Student: The target is a DUF4843 domain-containing protein from Chitinophagaceae.

Target sequence: MKKTYLRRIVYSVLLALSLTSCKEDQSLVYKQDARIYFREGVSVEYSFTAEPPSVITDTLFIPLRIMGSATDRDRTFKIIIDDSSTAKPGYHFQFGPLIIPANTYELSLPVYIYRRAGLKDSVVNAYLTIGESVDFKPGYIDKSNSINPYNKQHYRISLHDQLLKPSTWDTRWAAYFGTYSKTKHQFINQIYGSASWPAVNFPQDINFVVQTMKLALYNYEQANGPLIDENGERVVFL

Starting minibinder: NEELKKFSKFFDIFLEAFRLLRKLERYLNYMGDSPEIRIMKALVKFLESGMYFILYFFQKLFKKLIKKEEEKRQ

Predicted structure:
């Protein structure tokens, strides 16, 4: 019995597998437009009040995602800063490279933000819209979603350095922090390291935060004397 | 008094670590929800729990040091 038949069959199968594993010609380039969208959320709010005065810059990351195939080359995309924006590019913020790298599907776009003096007096907004470009069209539109925008083509950045009394202060925080003052609010933001604490939904974290504030206040007053608020009252925590 | 100064120094280190964890948590919240980011978020929550435990030690030590200082003044 000829073993050469088996070898010929094996080679034929291997050759066929090689041909089927070969790349198609140029027509394998898909003709569907690539799309890009803001992957997570519709906005971000940032407050410099949680940072020491020496911190004058920070970086935000805005998540983006493409629809379509990754490619072997870097591709640029376009972000339009809407005319309704009060944040000034180059002054309040600056984008990092608007580039989707080769062989990737997602980008955490760096946005450099600057602590300008006017932020103590007003909130500035950058209203961002995905623009059309050579490599990308605006993507992900779900016209059936009537509550949150089906339209992940828009994103808002809000920047400020304001101490605005939280709406939850009197209802949630006063039992722990006592009477509101801007001095107390700033102290909490500095020690906590974020201005987002009024939205914390974790009850046991409240006790941890209060005890941290009490010890931090004692430590501050040992070095600096009593912390006096804008009303002439010494800051206390309950 | 020297013990209170040591306490203040270590507590300042604790406060800096606390602030850094909050900053890291803020960045992670912006970076999305990939499996890698979810693991880092869980690690941050674990470290925050550890800081609650460490704060408990600072509270006990602080009360002890204040009591000693008051007794010394008399």
């Amino acid at each position: 019995m000829k073993k050469t038949y088996l070898r010929r069959i094996v080679y034929s199968v291997l050759l066929a597998l090689s041909l089927t594993s070969c790349k198609e010609d140029q027509s394998l380039v898909y003709k569907q437009d690539a799309r890009i969208y803001f992957r997570e959320g519709v906005s971000v709010e940032y407050s410099f009040t949680a940072e020491p005065p020496s911190v004058i810059t920070d970086t935000l990351f805005i998540p983006l995602r493409i629809m379509g195939s990754a490619t072997d080359r870097d591709r640029t995309f376009k972000i339009i800063i809407d005319d309704s924006s009060t944040a000034k590019p180059g002054y309040h913020f600056q984008f990092g490279p608007l580039i989707i790298p080769a062989n990737t599907y997602e980008l955490s776009l760096p946005v450099y933000i600057y602590r300008r003096a006017g932020l103590k007096d007003s909130v500035v907004n950058a209203y961002l819209t995905i623009g059309e470009s050579v490599d990308f069209k605006p993507g992900y539109i779900d016209k059936s979603n009537s509550i949150n925008p089906y339209n992940k083509q828009h994103y808002r950045i809000s920047l400020h350095d304001q101490l605005l009394k939280p709406s939850t202060w009197d209802t949630r925080w006063a039992a722990y922090f006592g009477t509101y003052s801007k001095t107390k609010h700033q102290f909490i933001n500095q020690i906590y390291g974020s201005a987002s604490w009024p939205a914390v939904n974790f009850p046991q974290d409240i006790n941890f935060v209060v005890q941290t504030m009490k010890l931090a206040l004692y430590n501050y007053e040992q070095a600096n004397g009593p912390l006096i608020d804008e009303n002439g009252e010494r800051v206390v925590f309950l | 008094n020297e013990e209170l100064k040591k306490f203040s120094k270590f507590f300042d280190i604790f406060l800096e670590a606390f602030r850094l964890l909050r900053k890291l948590e803020r960045y992670l919240n912006y970076m999305g929800d990939s499996p890698e980011i979810r693991i880092m978020k869980a690690l941050v929550k674990f470290l925050e729990s550890g800081m609650y435990f460490i704060l408990y030690f600072f509270q006990k030590l602080f009360k002890k040091l204040i009591k000693k200082e008051e007794e010394k003044r008399q």

All structures and outcomes here are computed, with no experiment behind them.

The first trial swaps the binder's R19→N/Y30→N. What happens?

Tutor: The pair is predicted to be deleterious. In the first helix, R19 forms a salt bridge with target E51, and Y30 rests against target V44 and L60. Short asparagines may reach neither site, but the variant cannot be placed reliably. The start remains the running best.

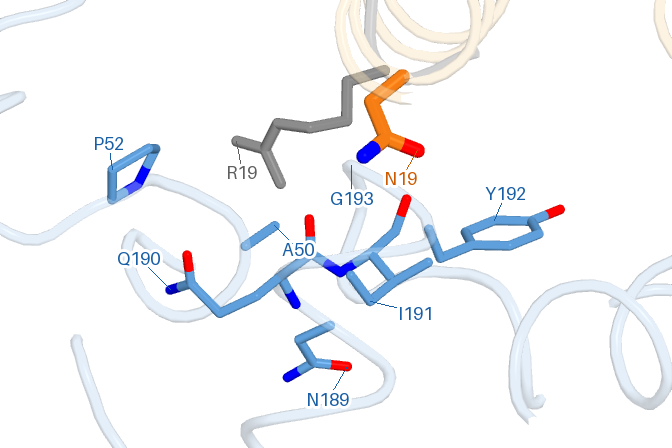
R19→N overlaid on the earlier pose near target Q190 and G193, with the old side chain gray, the new orange and target residues blue. In every panel, a dashed line is a polar contact in that particular model; some don't hold up in repeat predictions, and the text doesn't count them.

Student: What about F11→L/Y27→K?

Tutor: This is computed to be favorable and becomes the running best. Leucine keeps the phenylalanine's contact with target L215 and N219, while lysine turns a hydrogen bond to target D58 into a salt bridge. The binder also shifts, so the credit cannot be assigned.

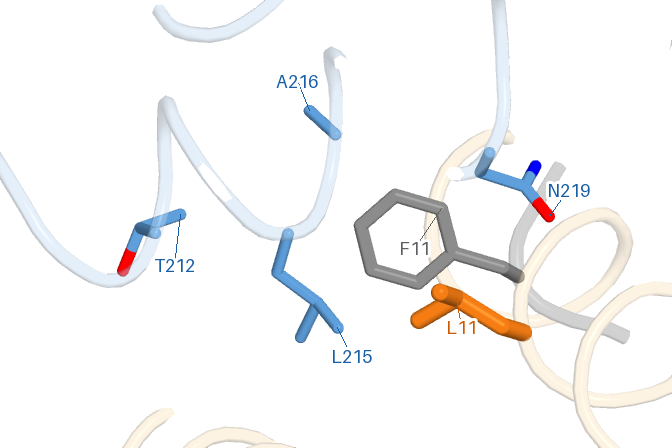
F11→L beside target L215, A216 and N219.

Student: And L11→W/F58→I?

Tutor: Together they are predicted to be damaging. Tryptophan keeps target L215 but trades N219 for T212, perhaps fitting less well through its bulk. Binder position 58, in the second helix, only grazes target L215 either way.

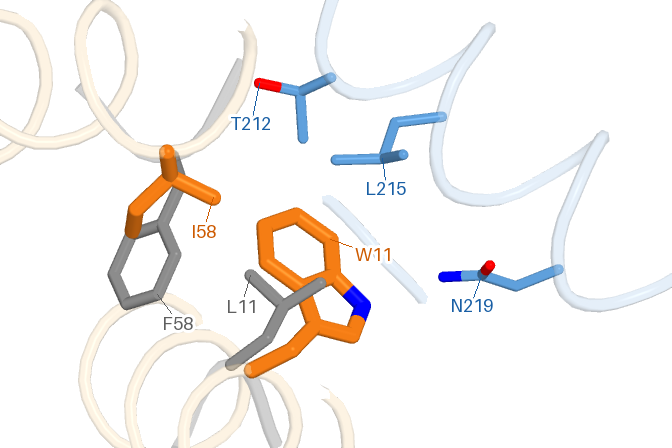
L11→W/F58→I with target T212, L215 and N219.

Student: How does F18→Y/I66→E fare?

Tutor: It is computed to be unfavorable. The ring at 18 moves from target I191 to T212, and glutamate loses the isoleucine's contact with target Y218. Both add polarity against largely nonpolar surface, so either could be responsible.

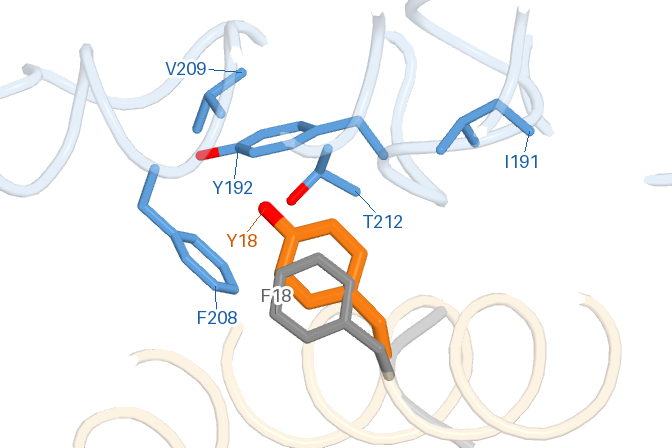
F18→Y among target I191, Y192, F208 and T212.

Student: What does R19→E do alone?

Tutor: It is predicted to be strongly deleterious, and the variant's position becomes uncertain. Here R19 only brushes target Q190 and I191, but it paired with target E51 at the start. I infer that this acidic neighborhood suits a long, positive side chain, which neither glutamate nor asparagine supplies.

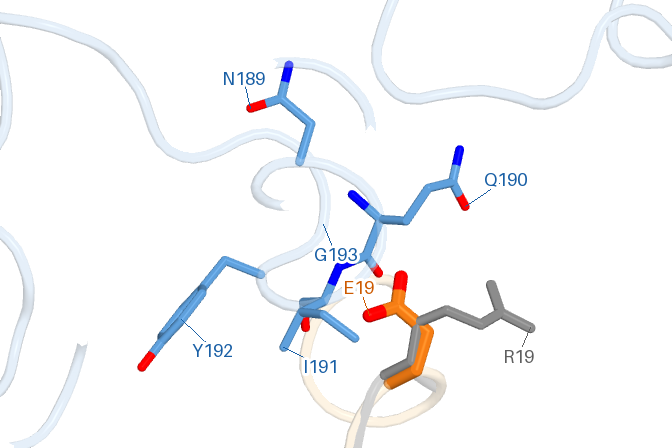
R19→E overlaid on the earlier pose near target Q190, I191 and G193.

Student: And M51→Q, in the second helix?

Tutor: That swap is predicted to be beneficial and joins the running best. Neither side chain touches the target consistently. Binder F18 and R19 pick up target T212 and G193 respectively, but the contacts give no direct explanation.

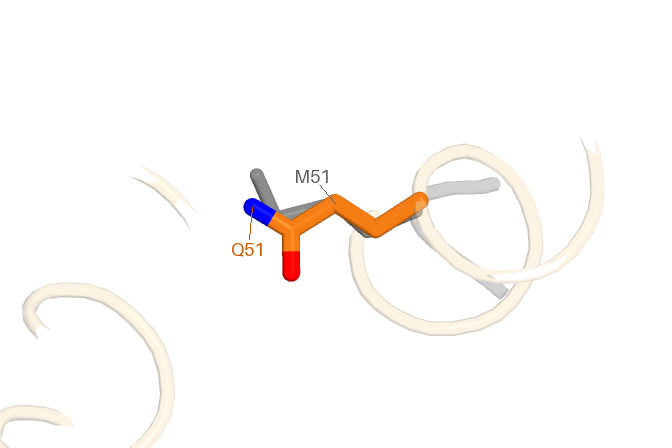
M51→Q, with no target residue close enough to draw.

Student: What comes of F7→Q/K23→Y?

Tutor: The prediction is that it is severely damaging. Tyrosine gives up the lysine's salt bridge to target E51 and its contact with G193, glutamine loses a light touch on target L215, and the binder shifts. The lost charge pair is a plausible cause, though it is not isolated.

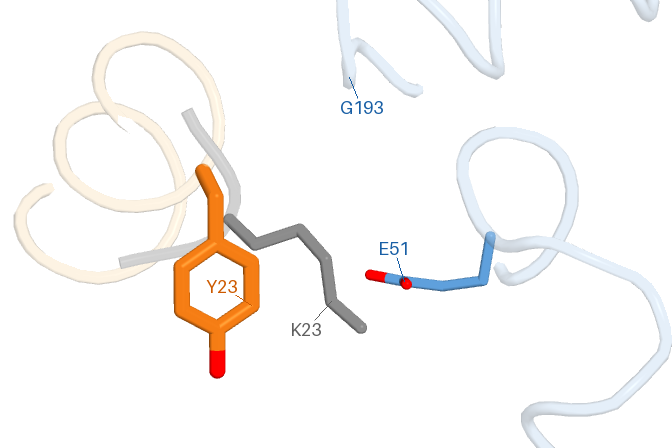
K23→Y near target E51 and G193.

Student: Suppose the swaps are F7→R/F18→Y.

Tutor: They are computed to be highly unfavorable. Arginine makes no lasting contact, while tyrosine keeps target Y192 and T212, adds I191 and F208, and hydrogen-bonds to Q204. Those gains do not explain the result, so added contacts alone are a poor guide.

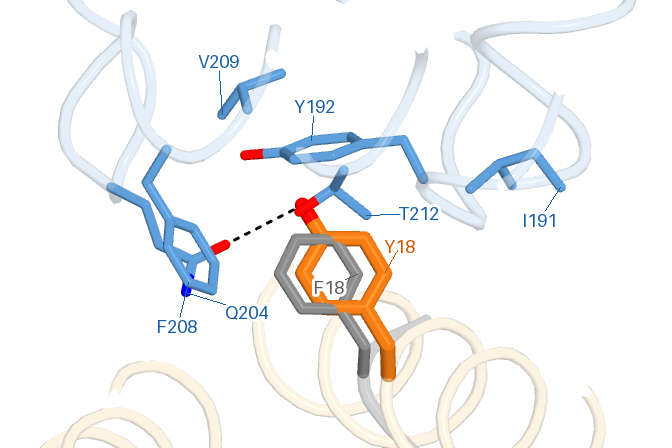
F18→Y with target I191, Y192, Q204, F208 and T212.

Student: How about Y30→Q/D33→S/Y52→K?

Tutor: The combination is predicted to be advantageous and is carried forward. Q30 gives up the tyrosine's contacts with target V44, Y46 and L60 but hydrogen-bonds to the backbone of target F61. In the binder's loop, serine replaces a salt bridge to target R39 with a hydrogen bond and removes a negative charge beside target E40. K52 still lies against target F208 and adds a salt bridge to D205. Better charge matching may help, but no swap is tested alone.

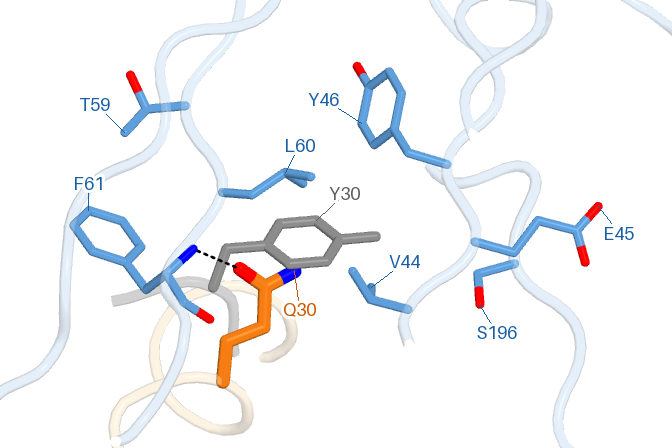
Y30→Q near target V44, Y46, L60 and F61.

Student: What follows from F7→M/D12→N?

Tutor: A deleterious effect is predicted. Binder F7 now leans on target Y218, a contact methionine does not keep. Asparagine preserves the hydrogen bond to target N219, so the missing ring is the more visible loss, though the missing charge could also matter.

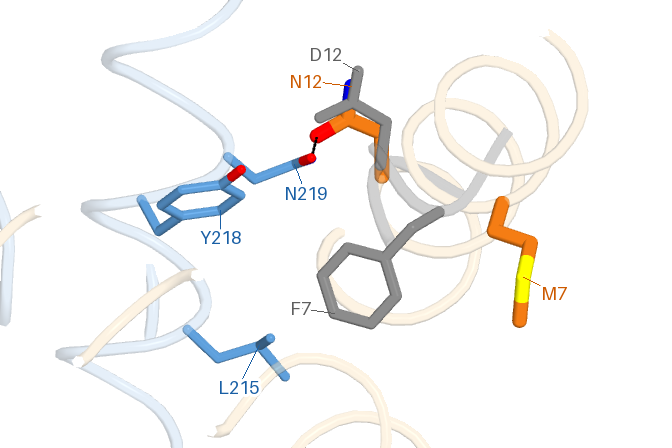
F7→M/D12→N beside target L215, Y218 and N219.

Student: And L15→R/I66→Y?

Tutor: This is predicted to be very damaging, with no dependable placement for the variant. Binder L15 sits against target A216, and I66 against target Y218. A long, charged arginine probably suits that nonpolar spot poorly, but the bulkier tyrosine may contribute.

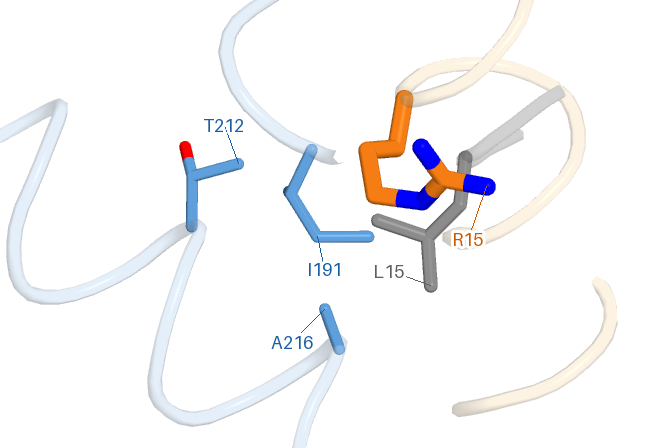
L15→R near target I191, T212 and A216.

Student: What about K23→L/Q59→Y?

Tutor: The pair is computed to be unfavorable. Leucine loses the salt bridge to target E51 and touches target Y11 instead. Tyrosine exchanges the glutamine's hydrogen bond to target Q211 for contact with L215. The new nonpolar contacts apparently do not repay the polar ones.

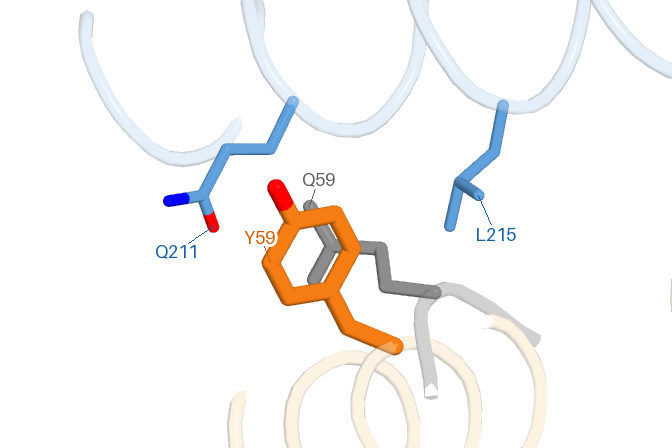
Q59→Y beside target Q211 and L215.

Student: Does L4→M change anything?

Tutor: It is predicted to be deleterious. Methionine meets target Y218 more fully than leucine does, but the backbone hydrogen bond between binder S8 and target N219 disappears. The longer side chain may unsettle this end of the helix.

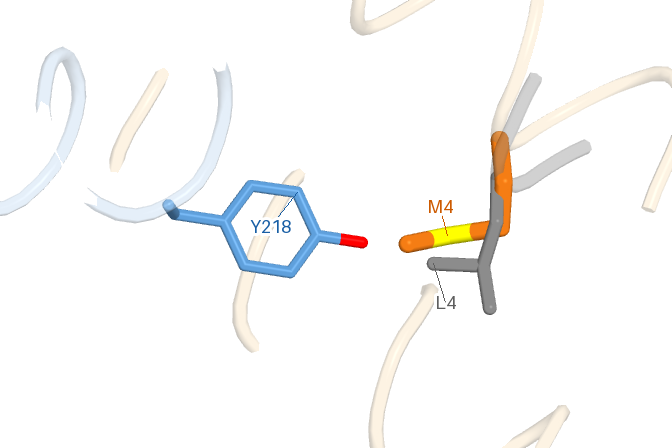
L4→M next to target Y218.

Student: How does R26→A/K27→I turn out?

Tutor: It is predicted to be beneficial, giving a new running best. Alanine drops the arginine's hydrogen bond to target S194. Isoleucine keeps contact with target F61 but loses the salt bridge to D58 and the hydrogen bond to T59's backbone. Binder E48 meanwhile reaches target F208, albeit near the like-charged D205. Trimming side chains may let the binder settle better.

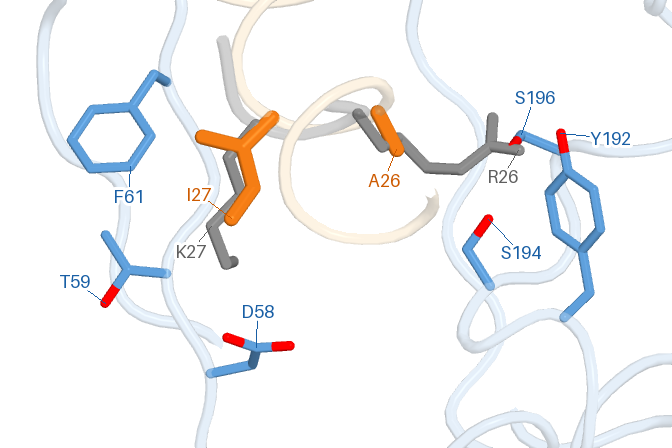
R26→A/K27→I with target D58, F61, S194 and S196.

Student: What if the trial is I27→K/F57→E?

Tutor: That is predicted to be neutral, so the running best stays. Lysine regains target D58 and T59 in place of F61, and binder position 57 stays clear of the target with either residue.

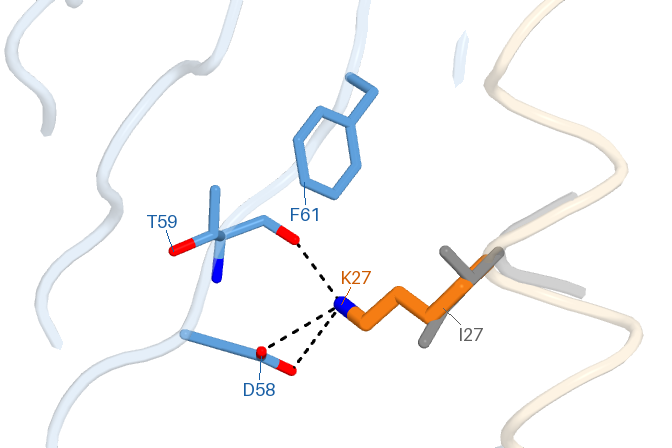
I27→K near target D58, T59 and F61.

Student: And I27→K/G50→E?

Tutor: These swaps are predicted to be tolerated, without a gain, and are not kept. Lysine makes the same bonds, and position 50 has no lasting contact before or after. The binder shifts and its E48 leaves target F208, at no evident net cost.

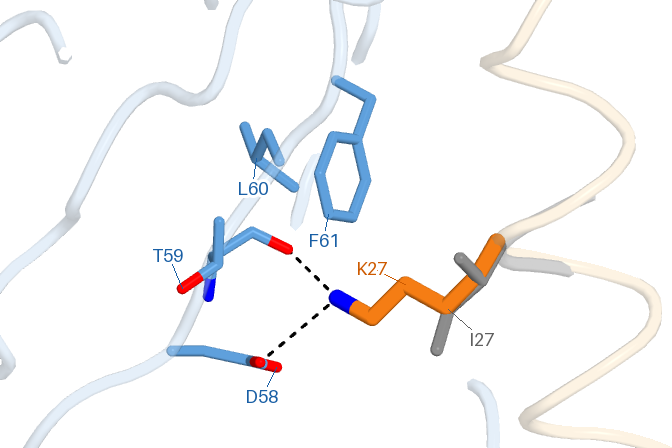
I27→K beside target D58, T59, L60 and F61.

Student: What about I27→K alone?

Tutor: It too is predicted to be neutral, and I27 stays. Lysine bonds to target D58 and T59 and touches target L14. Since the two residues perform alike, the earlier gain from R26→A/K27→I probably comes from the alanine.

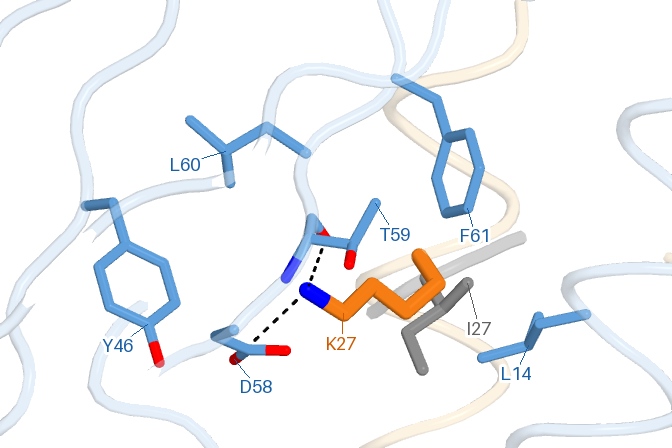
I27→K with target L14, D58, T59 and F61.

Student: What happens with Q51→F/L55→Y?

Tutor: A strongly unfavorable result is computed. Binder Q51 now touches target F208, which phenylalanine fails to do. Tyrosine keeps target F208 and Q211, adding L215 and a hydrogen bond to Q211. However, binder S8, F18 and K23 lose contacts, suggesting that extra bulk on the second helix displaces the first.

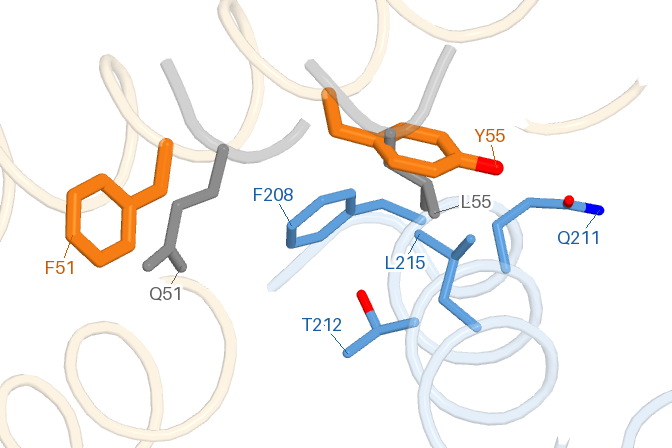
Q51→F/L55→Y near target F208, Q211 and L215.

Student: Which design is best overall?

Tutor: The one carrying F11→L/R26→A/Y27→I/Y30→Q/D33→S/M51→Q/Y52→K. Its predicted interface is confident and far better than the start's.

Final sequence: NEELKKFSKFLDIFLEAFRLLRKLEAILNQMGSSPEIRIMKALVKFLESGQKFILYFFQKLFKKLIKKEEEKRQ

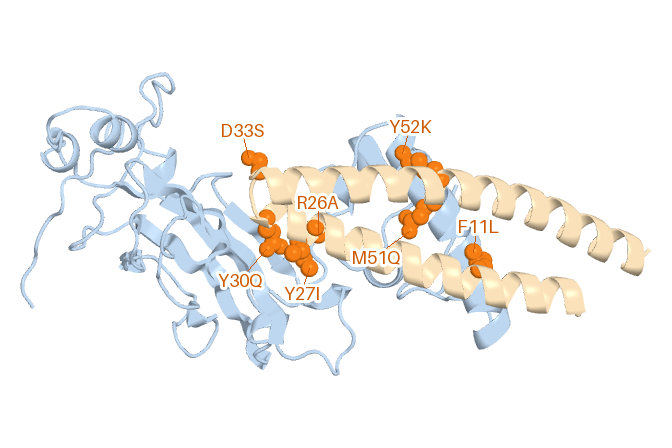
The final complex, with the target pale blue, the binder pale orange and side chains that differ from the start as orange spheres.

Student: So what does this target want from a binder?

Tutor: The predictions favor a nonpolar core: binder L11 and L15 against target L215 and A216, F18 among target I191, Y192, F208 and T212, L55 on target F208, and F62 by target L215 and Y218.

Around it they favor positive side chains near the target's acids, with binder R19 and K23 at E51 and binder K52 at D205. Hydrogen bonds come from binder S8 and D12 to target N219, Q30 to target F61, S33 to target R39 and E40, and Q59 to target Q211. Binder position 26 seems best small, 27 takes isoleucine or lysine, and 51 prefers glutamine to methionine.

The clearest things to avoid are a negative charge at 19 and methionine at 4. On the weaker evidence of combined swaps, the predictions also disfavor replacing binder F7 or K23, putting arginine at 15 or tyrosine at 18, and adding bulky rings at 11, 51, 55 or 59.